# An antibody Fv against the integron cassette protein Hfx-Cass5

Our target was an Hfx-Cass5 domain-containing protein from Saccharospirillum sp. MSK14-1: MIVEEISKIEILENGEMYLVLSSGGKEEYHNIYREAAEVYWDRERKAFKAPTPRKWSHVDWYKHIVSVAASGLRLSLQVSDNTIWVNVPEPTKSEILGLIK

The starting antibody Fv was: VH: EVQLVESGAEVKKPGASVKVSCKASGYIFLPYYIHWVRQAPGQRLEWMGWIDIEDDETKYSQKFQDRVTITRDTSASTAYMELSSLRSEDTAIYYCARSPRKRDEETGEIYPGPLDYWGQGTLVTVSS VL: QSALTQPASVSGSPGQSITISCTGTSSDIGDGNYVSWFQQHPGKAPKLMLYDDDYRPSGVSSRFSGSKSGNTASLTISGLQAEDEADYYCSSITSSQKVVFGGGTKLTVL

Here is the predicted structure of the unmutated complex.
């Protein structure tokens, strides 16, 4: 399993969420769409991307991305003290951080 | 550690109904389909239907559509298949399997992806 | 509902390559419908070996490969081994978004 540090978690005004990788990722990360329900790799943002939530929360989408990156690409996505949080509500951030600890 | 765990074996009489459960764990349940596929002893795999967990939409094989009902309980991460008016030829192993919810890039159409994880199977025996 | 057509059985010796065919209609395979392949050992649930015609899930040996042309998909197993002895099923997502399976192929390794 390869460790990938998340440098930024950003929720856009439209509700899409991006998990940006410090490394900039690899070209083969686009293959996540084959194994994952509605998760894509964004080459320009260097990020795994989830759609605007419908019935799921952003926390649920975070769990989903982490799970399918592990099973589909053999990646361990890691939040760190260096991770920048953009437009992420405090309850959402706290819940995501609680999953790690 | 994706798991689909099915309910235990059933013995039924002709004319009865059976309801098999499929409890999912190790993944987020909503963005997936659950399919039901059966296999009579020594026979081929036979698709019965699917449920889109998010929107509760179902689609059934024409062979089974009059007797099968597929449902789900999202709070329990569980899907169900009920087969009514049982006959001896309904003796089979009943599998649940998941597939990811996919979108066609050109049409935007939502469709099921591959059946990537399967339950252990539930033997239903129908005998008088 | 129609079934996809597979040979009833195929056989090969250890180390050989074998190919299993899966033929449908244009509405089952030929219109760009995605094909999957499953391996099933006796008493076990099917295991996904290939999907999207030729894509191998993580953990599946590179000895397994797929192709599709017209209304026919193919599974090729190279370097045949004893544990490859199993039943193999193809499936597709039809144009009406239903699933259809092939009749299955029994692979014997001699």
């Amino acid at each position: 399993m390869i460790v990938e540090e998340i440098s930024k978690i950003e929720i856009l005004e439209n509700g899409e969420m991006y998990l940006v990788l410090s490394s900039g990722g690899k070209e083969e990360y686009h293959n996540i769409y084959r194994e994952a329900a509605e998760v894509y790799w964004d080459r320009e943002r260097k990020a795994f991307k989830a759609p605007t939530p419908r019935k799921w929360s952003h926390v649920d989408w975070y769990k989903h991305i982490v799970s399918v990156a592990a099973s589909g690409l053999r990646l361990s996505l890691q939040v760190s003290d260096n991770t920048i949080w953009v437009n992420v509500p405090e309850p959402t951030k706290s819940e995501i951080l609680g999953l790690i600890k | 550690e994706v798991q689909l765990v099915e309910s235990g074996a059933e013995v039924k009489k002709p004319g009865a109904s059976v309801k098999v459960s499929c409890k999912a764990s190790g993944y987020i349940f909503l963005p997936y389909y659950i399919h039901w596929v059966r296999q009579a002893p020594g026979q081929r795999l036979e698709w019965m239907g699917w449920i889109d967990i998010e929107d509760d939409e179902t689609k059934y094989s024409q062979k089974f559509q009059d007797r099968v009902t597929i449902t789900r309980d999202t709070s329990a991460s569980t899907a169900y298949m009920e087969l009514s008016s049982l006959r001896s030829e309904d003796t089979a192993i009943y599998y649940c399997a998941r597939s990811p919810r996919k979108r066609d890039e050109e049409t935007g159409e939502i469709y099921p992806g591959p059946l990537d994880y399967w339950g252990q199977g539930t033997l239903v025996t129908v005998s008088s | 509902q129609s079934a996809l057509t597979q040979p009833a059985s195929v056989s090969g010796s250890p180390g050989q390559s074998i190919t299993i065919s899966c033929t449908g209609t244009s509405s089952d395979i030929g219109d760009g419908n995605y094909v999957s392949w499953f391996q099933q050992h006796p008493g076990k649930a099917p295991k996904l070996m290939l999907y999207d015609d030729d894509y191998r899930p993580s953990g599946v040996s590179s000895r397994f490969s797929g192709s599709k042309s017209g209304n026919t998909a193919s599974l090729t197993i190279s370097g045949l081994q004893a544990e490859d002895e199993a039943d193999y099923y193809c499936s597709s997502i039809t144009s009406s978004q239903k699933v259809v399976f092939g009749g299955g192929t029994k692979l014997t390794v001699l």

The site combined a polar stretch around Arg34, Glu35, Ala37 and Glu38 with a neighbouring patch around Arg54, Trp56, Trp61 and His64. Antibody residues carry HC or LC, for heavy or light chain, and are numbered sequentially along each chain; unprefixed residues belong to the target. Every structure and binding outcome here was computed, not measured.

## Around Arg34 and Trp56

We began with HC Lys102Leu and LC Asp52Lys. HC Lys102 had hydrogen-bonded to the backbones of Tyr33 and Arg34, while LC Asp52 formed a salt bridge with Arg34. The pair was predicted to impair binding, and no reliable pose emerged. Leucine's side chain cannot donate hydrogen bonds, and lysine would repel Arg34, so either could have been responsible.

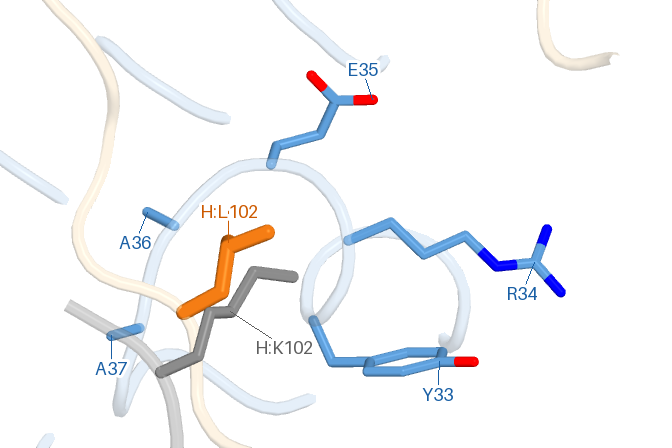
HC Lys102Leu beside Tyr33 and Arg34, with the old side chain gray, the new one orange and target residues blue. The close-ups each come from a single predicted structure, whose polar contacts are dashed; the description keeps to bonds found in a majority of the models.

Next came HC Pro31Val, in CDR-H1, where proline rested against Ala37 and Trp56. This was predicted to be neutral. Valine kept Trp56 and exchanged Ala37 for His64, apparently an even trade, and we stayed with the starting design.

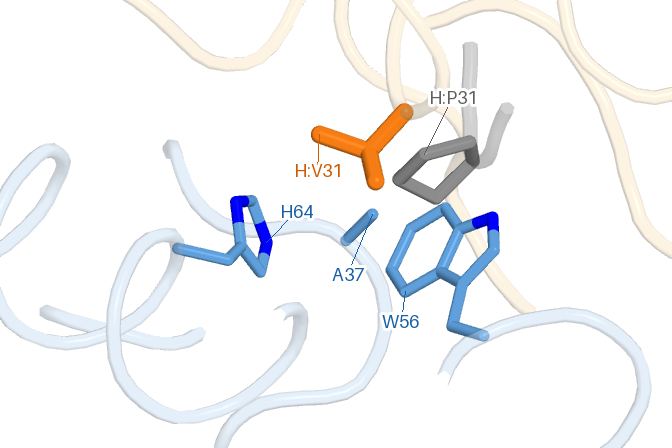
HC Pro31Val with Ala37, Trp56 and His64.

LC Pro57His changed a CDR-L2 residue that only grazed Glu35. The modelled interaction got stronger, and this mutant became the working design. Histidine itself hardly touched Glu35, but LC Tyr51 now packed against that glutamate and LC Tyr55 hydrogen-bonded to Arg34. Removing proline may have let the loop settle differently.

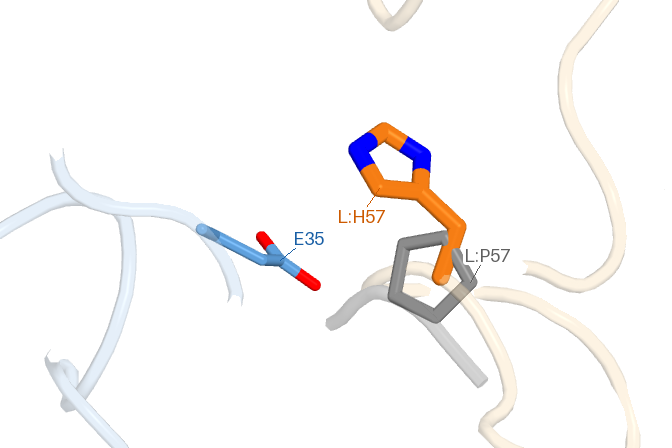
LC Pro57His near Glu35.

## From Arg54 to Tyr40

HC Glu54, in CDR-H2, lay near the like-charged Glu38, but formed a salt bridge with Arg54 and a backbone hydrogen bond to Lys55. HC Glu54Val gave a large predicted loss, with no dependable pose. The salt bridge probably mattered more than any repulsion from Glu38.

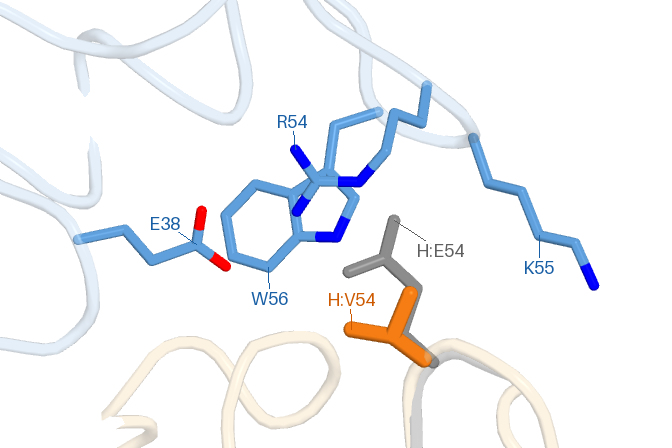
HC Glu54Val, overlaid on the working design's pose, with Glu38, Arg54 and Lys55.

We then combined HC Tyr32Pro with LC Arg56Phe. The tyrosine had packed against Ala37 and His64; the arginine merely brushed Glu35. The modelled interaction got much weaker, and the Fv could not be placed with confidence. Proline may have distorted CDR-H1 while removing aromatic packing, although the two mutations were not separated.

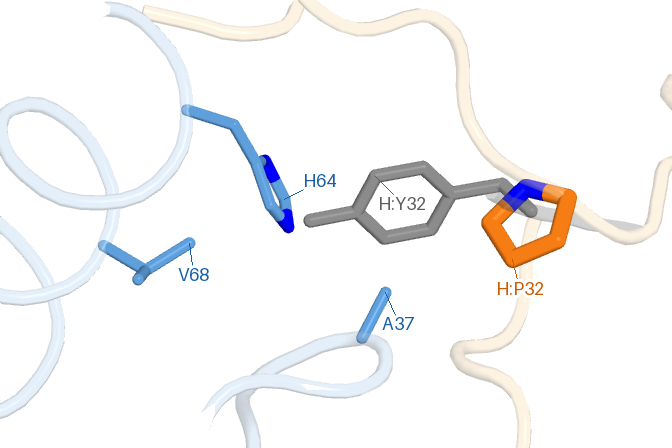
HC Tyr32Pro, overlaid on the working design's pose, with Ala37, His64 and Val68.

In CDR-H3 we tried HC Arg103Ser with HC Glu105Pro. The arginine, close to Arg54, had made a salt bridge with Glu38 and a backbone hydrogen bond to Tyr40, against which the glutamate packed. Predicted binding was about unchanged. Serine hydrogen-bonded to Tyr40, proline made no lasting contact, and HC Lys102 lost its bond to the Arg34 backbone. Relief of repulsion from Arg54 perhaps offset the losses.

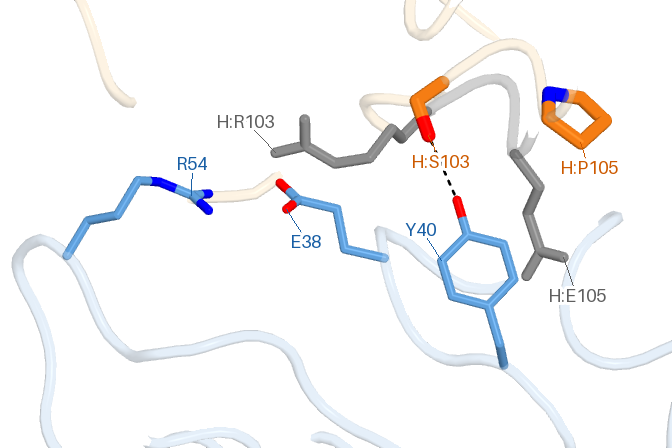
HC Arg103Ser and HC Glu105Pro with Glu38, Tyr40 and Arg54.

## Around Ala37

HC Leu30Phe and HC Pro100Lys replaced residues lying against Trp56 and Ala37, respectively. Together they were predicted to be neutral and were not kept. Phenylalanine packed on Lys55 and made a backbone hydrogen bond to Trp56. Lysine lay along Glu35, Ala36 and Ala37, adding a salt bridge and a hydrogen bond with Glu35. But the pose shifted, and HC Ile28 and HC Tyr32 left His64, which may have cancelled the gains.

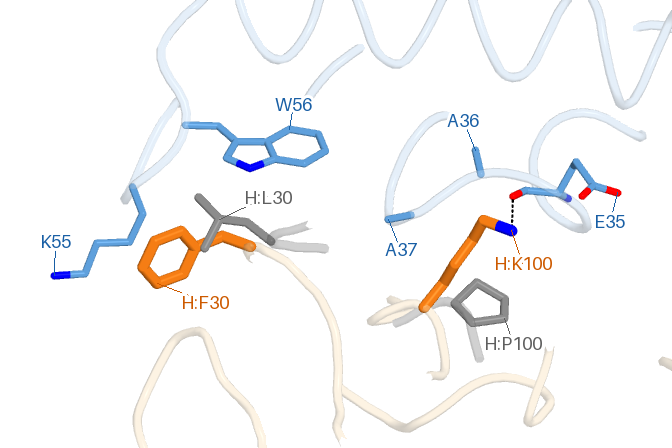
HC Pro100Lys and HC Leu30Phe with Glu35, Ala37, Lys55 and Trp56.

Another mutant paired HC Pro100Asn, again at the Ala37 contact, with LC Tyr55Asp, where tyrosine packed against and hydrogen-bonded to Arg34. It was predicted to be strongly deleterious and yielded no trustworthy pose. Aspartate might seem a natural partner for Arg34, but it lacks the ring's reach and surface. Asparagine could also have contributed.

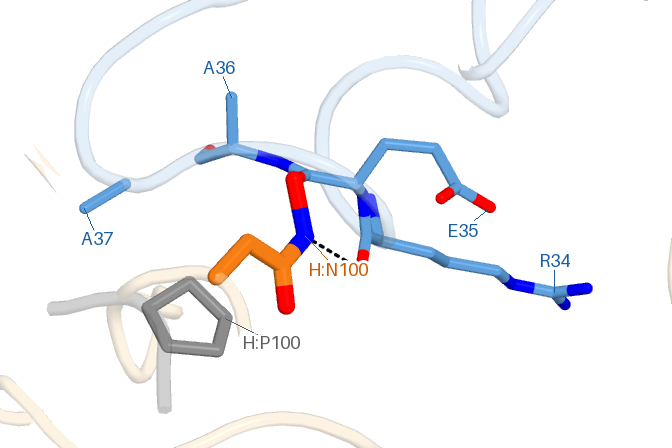
HC Pro100Asn with Arg34, Glu35, Ala36 and Ala37.

## The Trp56, Trp61 and His64 patch

HC Pro31Ile returned to the proline touching Ala37 and Trp56. The result was a large predicted gain, and we adopted it as the working design. Isoleucine retained those contacts and reached Glu38, Trp61 and His64, while HC Ile28 gained Asp60 and Trp61. Some polar contacts disappeared, including the HC Arg101 salt bridge with Glu38. The extra carbon relative to valine apparently filled the patch well enough to outweigh them.

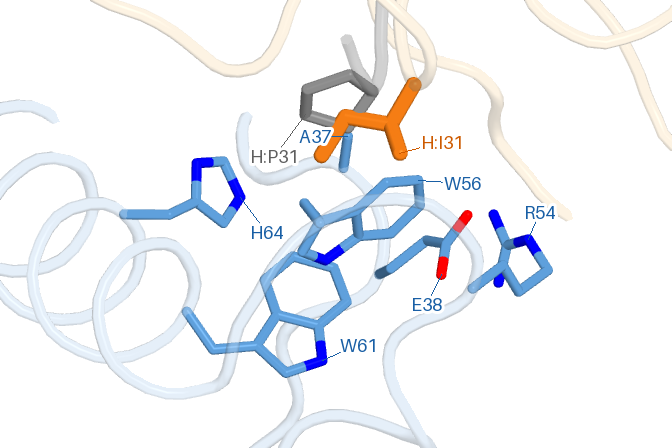
HC Pro31Ile with Ala37, Glu38, Trp56, Trp61 and His64.

We followed with HC Ile31Leu, in that same patch, plus LC Tyr51His, at a framework tyrosine that packed against Arg34 and Glu35 and hydrogen-bonded to the latter. The pair was predicted to improve binding and was carried forward. Leucine touched the same residues as isoleucine, and histidine kept the Arg34 packing and the Glu35 hydrogen bond. LC His57 now bonded to Glu35 too, and HC Lys102 to the Tyr33 backbone, although HC Tyr32 left His64. The added hydrogen bonds may have helped, but neither mutation could be credited alone.

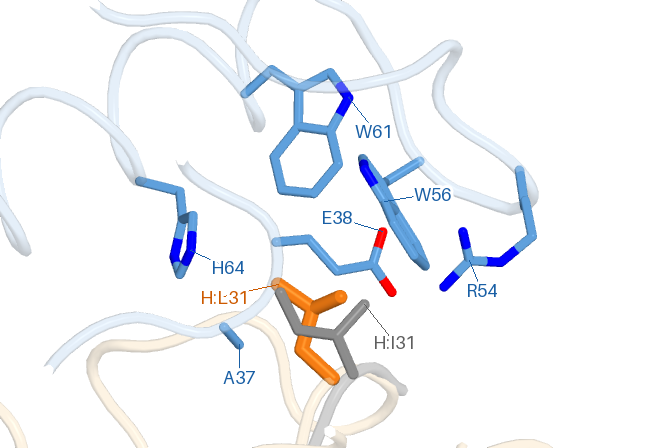
HC Ile31Leu with Ala37, Glu38, Trp56, Trp61 and His64.

With HC Leu31Thr, we replaced the leucine spanning from Ala37 to His64. The modelled interaction became far weaker. Threonine reached only Trp56 and His64, as valine had, and HC Ile28 lost Asp60 and Trp61. A short, partly polar side chain probably left the patch underfilled.

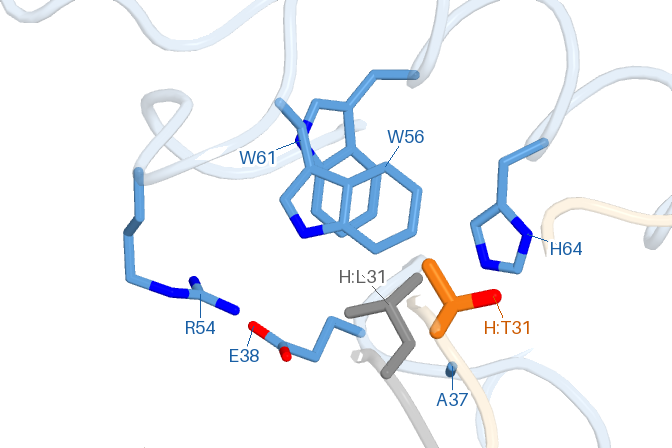
HC Leu31Thr with Ala37, Trp56, Trp61 and His64.

## Around Gly72 and Glu35

LC Ser58Asp altered a serine that packed against Gly72, hydrogen-bonded to the backbones of Ser71 and Gly72, and used its own backbone to bond with Glu35. This was predicted to be deleterious. Aspartate touched Ser71 and formed a salt bridge with Arg74, but the hydrogen bonds vanished. The new charge pair seemed a poor substitute for serine's close fit.

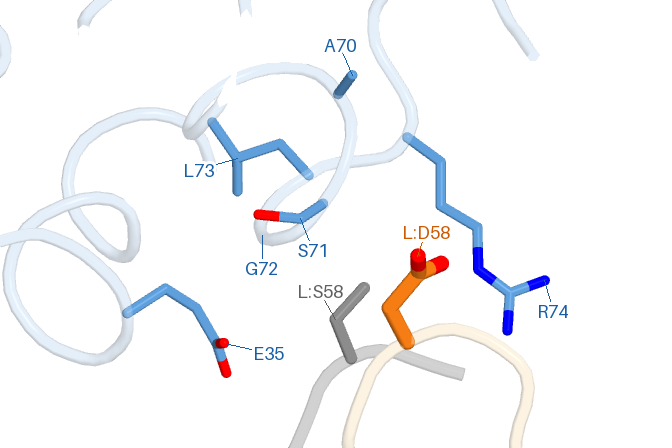
LC Ser58Asp with Glu35, Ser71, Gly72 and Arg74.

HC Pro100Leu came with HC Glu105Asp; the proline sat against Ala37, and the glutamate by now scarcely met Tyr40. A large predicted loss followed. Leucine packed against Glu35 and Ala36 instead of Ala37, aspartate remained marginal, and HC Lys102 lost its bond to Tyr33. CDR-H3 may have been displaced, though we could not tell by which mutation.

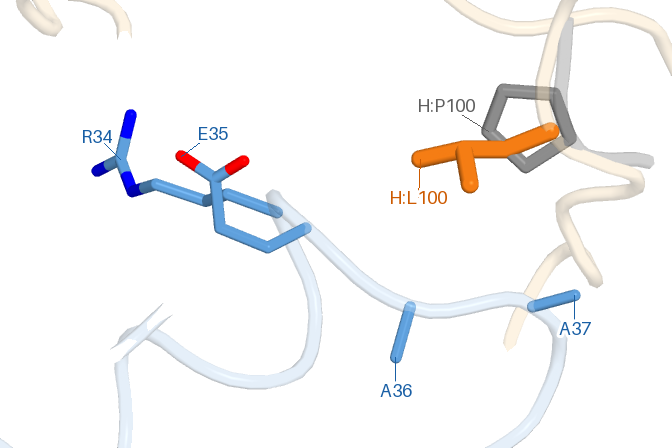
HC Pro100Leu with Arg34, Glu35, Ala36 and Ala37.

## Along CDR-H1 and CDR-L2

HC Leu31Arg put a long, charged side chain where leucine met Ala37, Glu38 and the aromatic patch. It was predicted to impair binding severely, and no credible pose remained. Although Glu38 offered an opposite charge, burying arginine among aromatic rings near Arg54 was probably too costly.

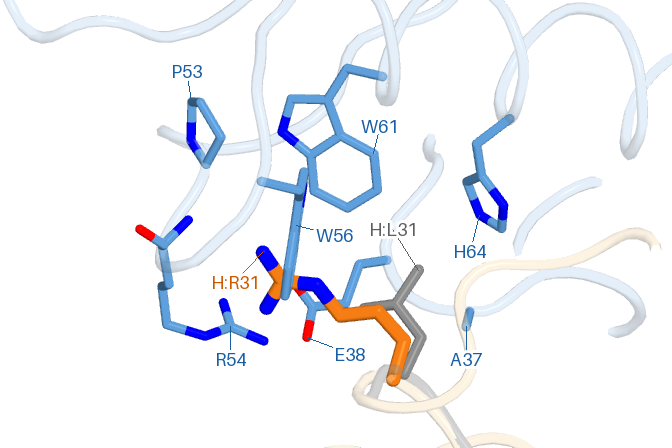
HC Leu31Arg, overlaid on the working design's pose, with Glu38, Arg54, Trp56 and Trp61.

HC Tyr32His and LC Tyr55Asp replaced one tyrosine lying against Ala37 and another covering Asn31, Arg34 and Glu35. The modelled interaction weakened sharply, again without a reliable pose. Both mutants containing LC Asp55 had fared badly, suggesting a cost from lost packing or repulsion by Glu35, but both had also carried a second mutation.

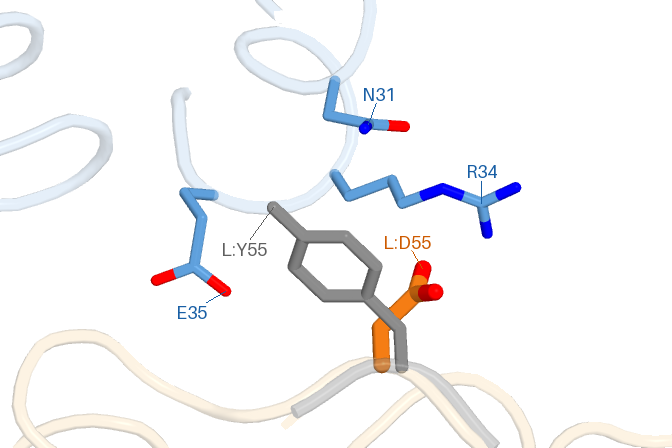
LC Tyr55Asp, overlaid on the working design's pose, with Asn31, Arg34 and Glu35.

## What this target wants

The best design carried HC Pro31Leu, LC Tyr51His and LC Pro57His, with a confidently modelled interface and a large predicted gain over the start.

Its sequence was: VH: EVQLVESGAEVKKPGASVKVSCKASGYIFLLYYIHWVRQAPGQRLEWMGWIDIEDDETKYSQKFQDRVTITRDTSASTAYMELSSLRSEDTAIYYCARSPRKRDEETGEIYPGPLDYWGQGTLVTVSS VL: QSALTQPASVSGSPGQSITISCTGTSSDIGDGNYVSWFQQHPGKAPKLMLHDDDYRHSGVSSRFSGSKSGNTASLTISGLQAEDEADYYCSSITSSQKVVFGGGTKLTVL

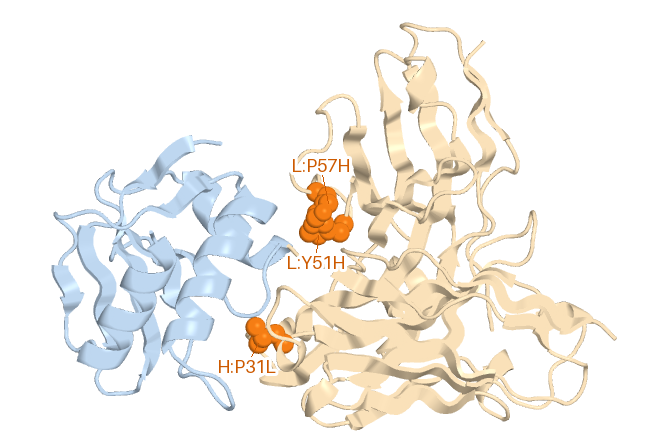
The final complex, with the target pale blue, the Fv pale orange and side chains that differ from the start as orange spheres.

Above all, the predictions favored leucine or isoleucine at HC 31, filling the space between Ala37, Trp56, Trp61 and His64, supported by HC Ile28 and HC Leu30. Proline, valine and threonine reached less of this patch, and arginine was not accommodated.

On the polar side, they favored HC Glu54 opposite Arg54, histidines at LC 51 and LC 57 bonding to Glu35, and a small serine at LC 58 against the Ser71 and Gly72 backbone. Paired mutations gave more tentative support for keeping HC Tyr32, HC Pro100, HC Lys102, LC Asp52 and LC Tyr55, whereas HC 103 and HC 105 appeared tolerant.

The predictions argued against removing the acid facing Arg54, and against giving up close packing or hydrogen bonds merely to place an opposite charge nearby.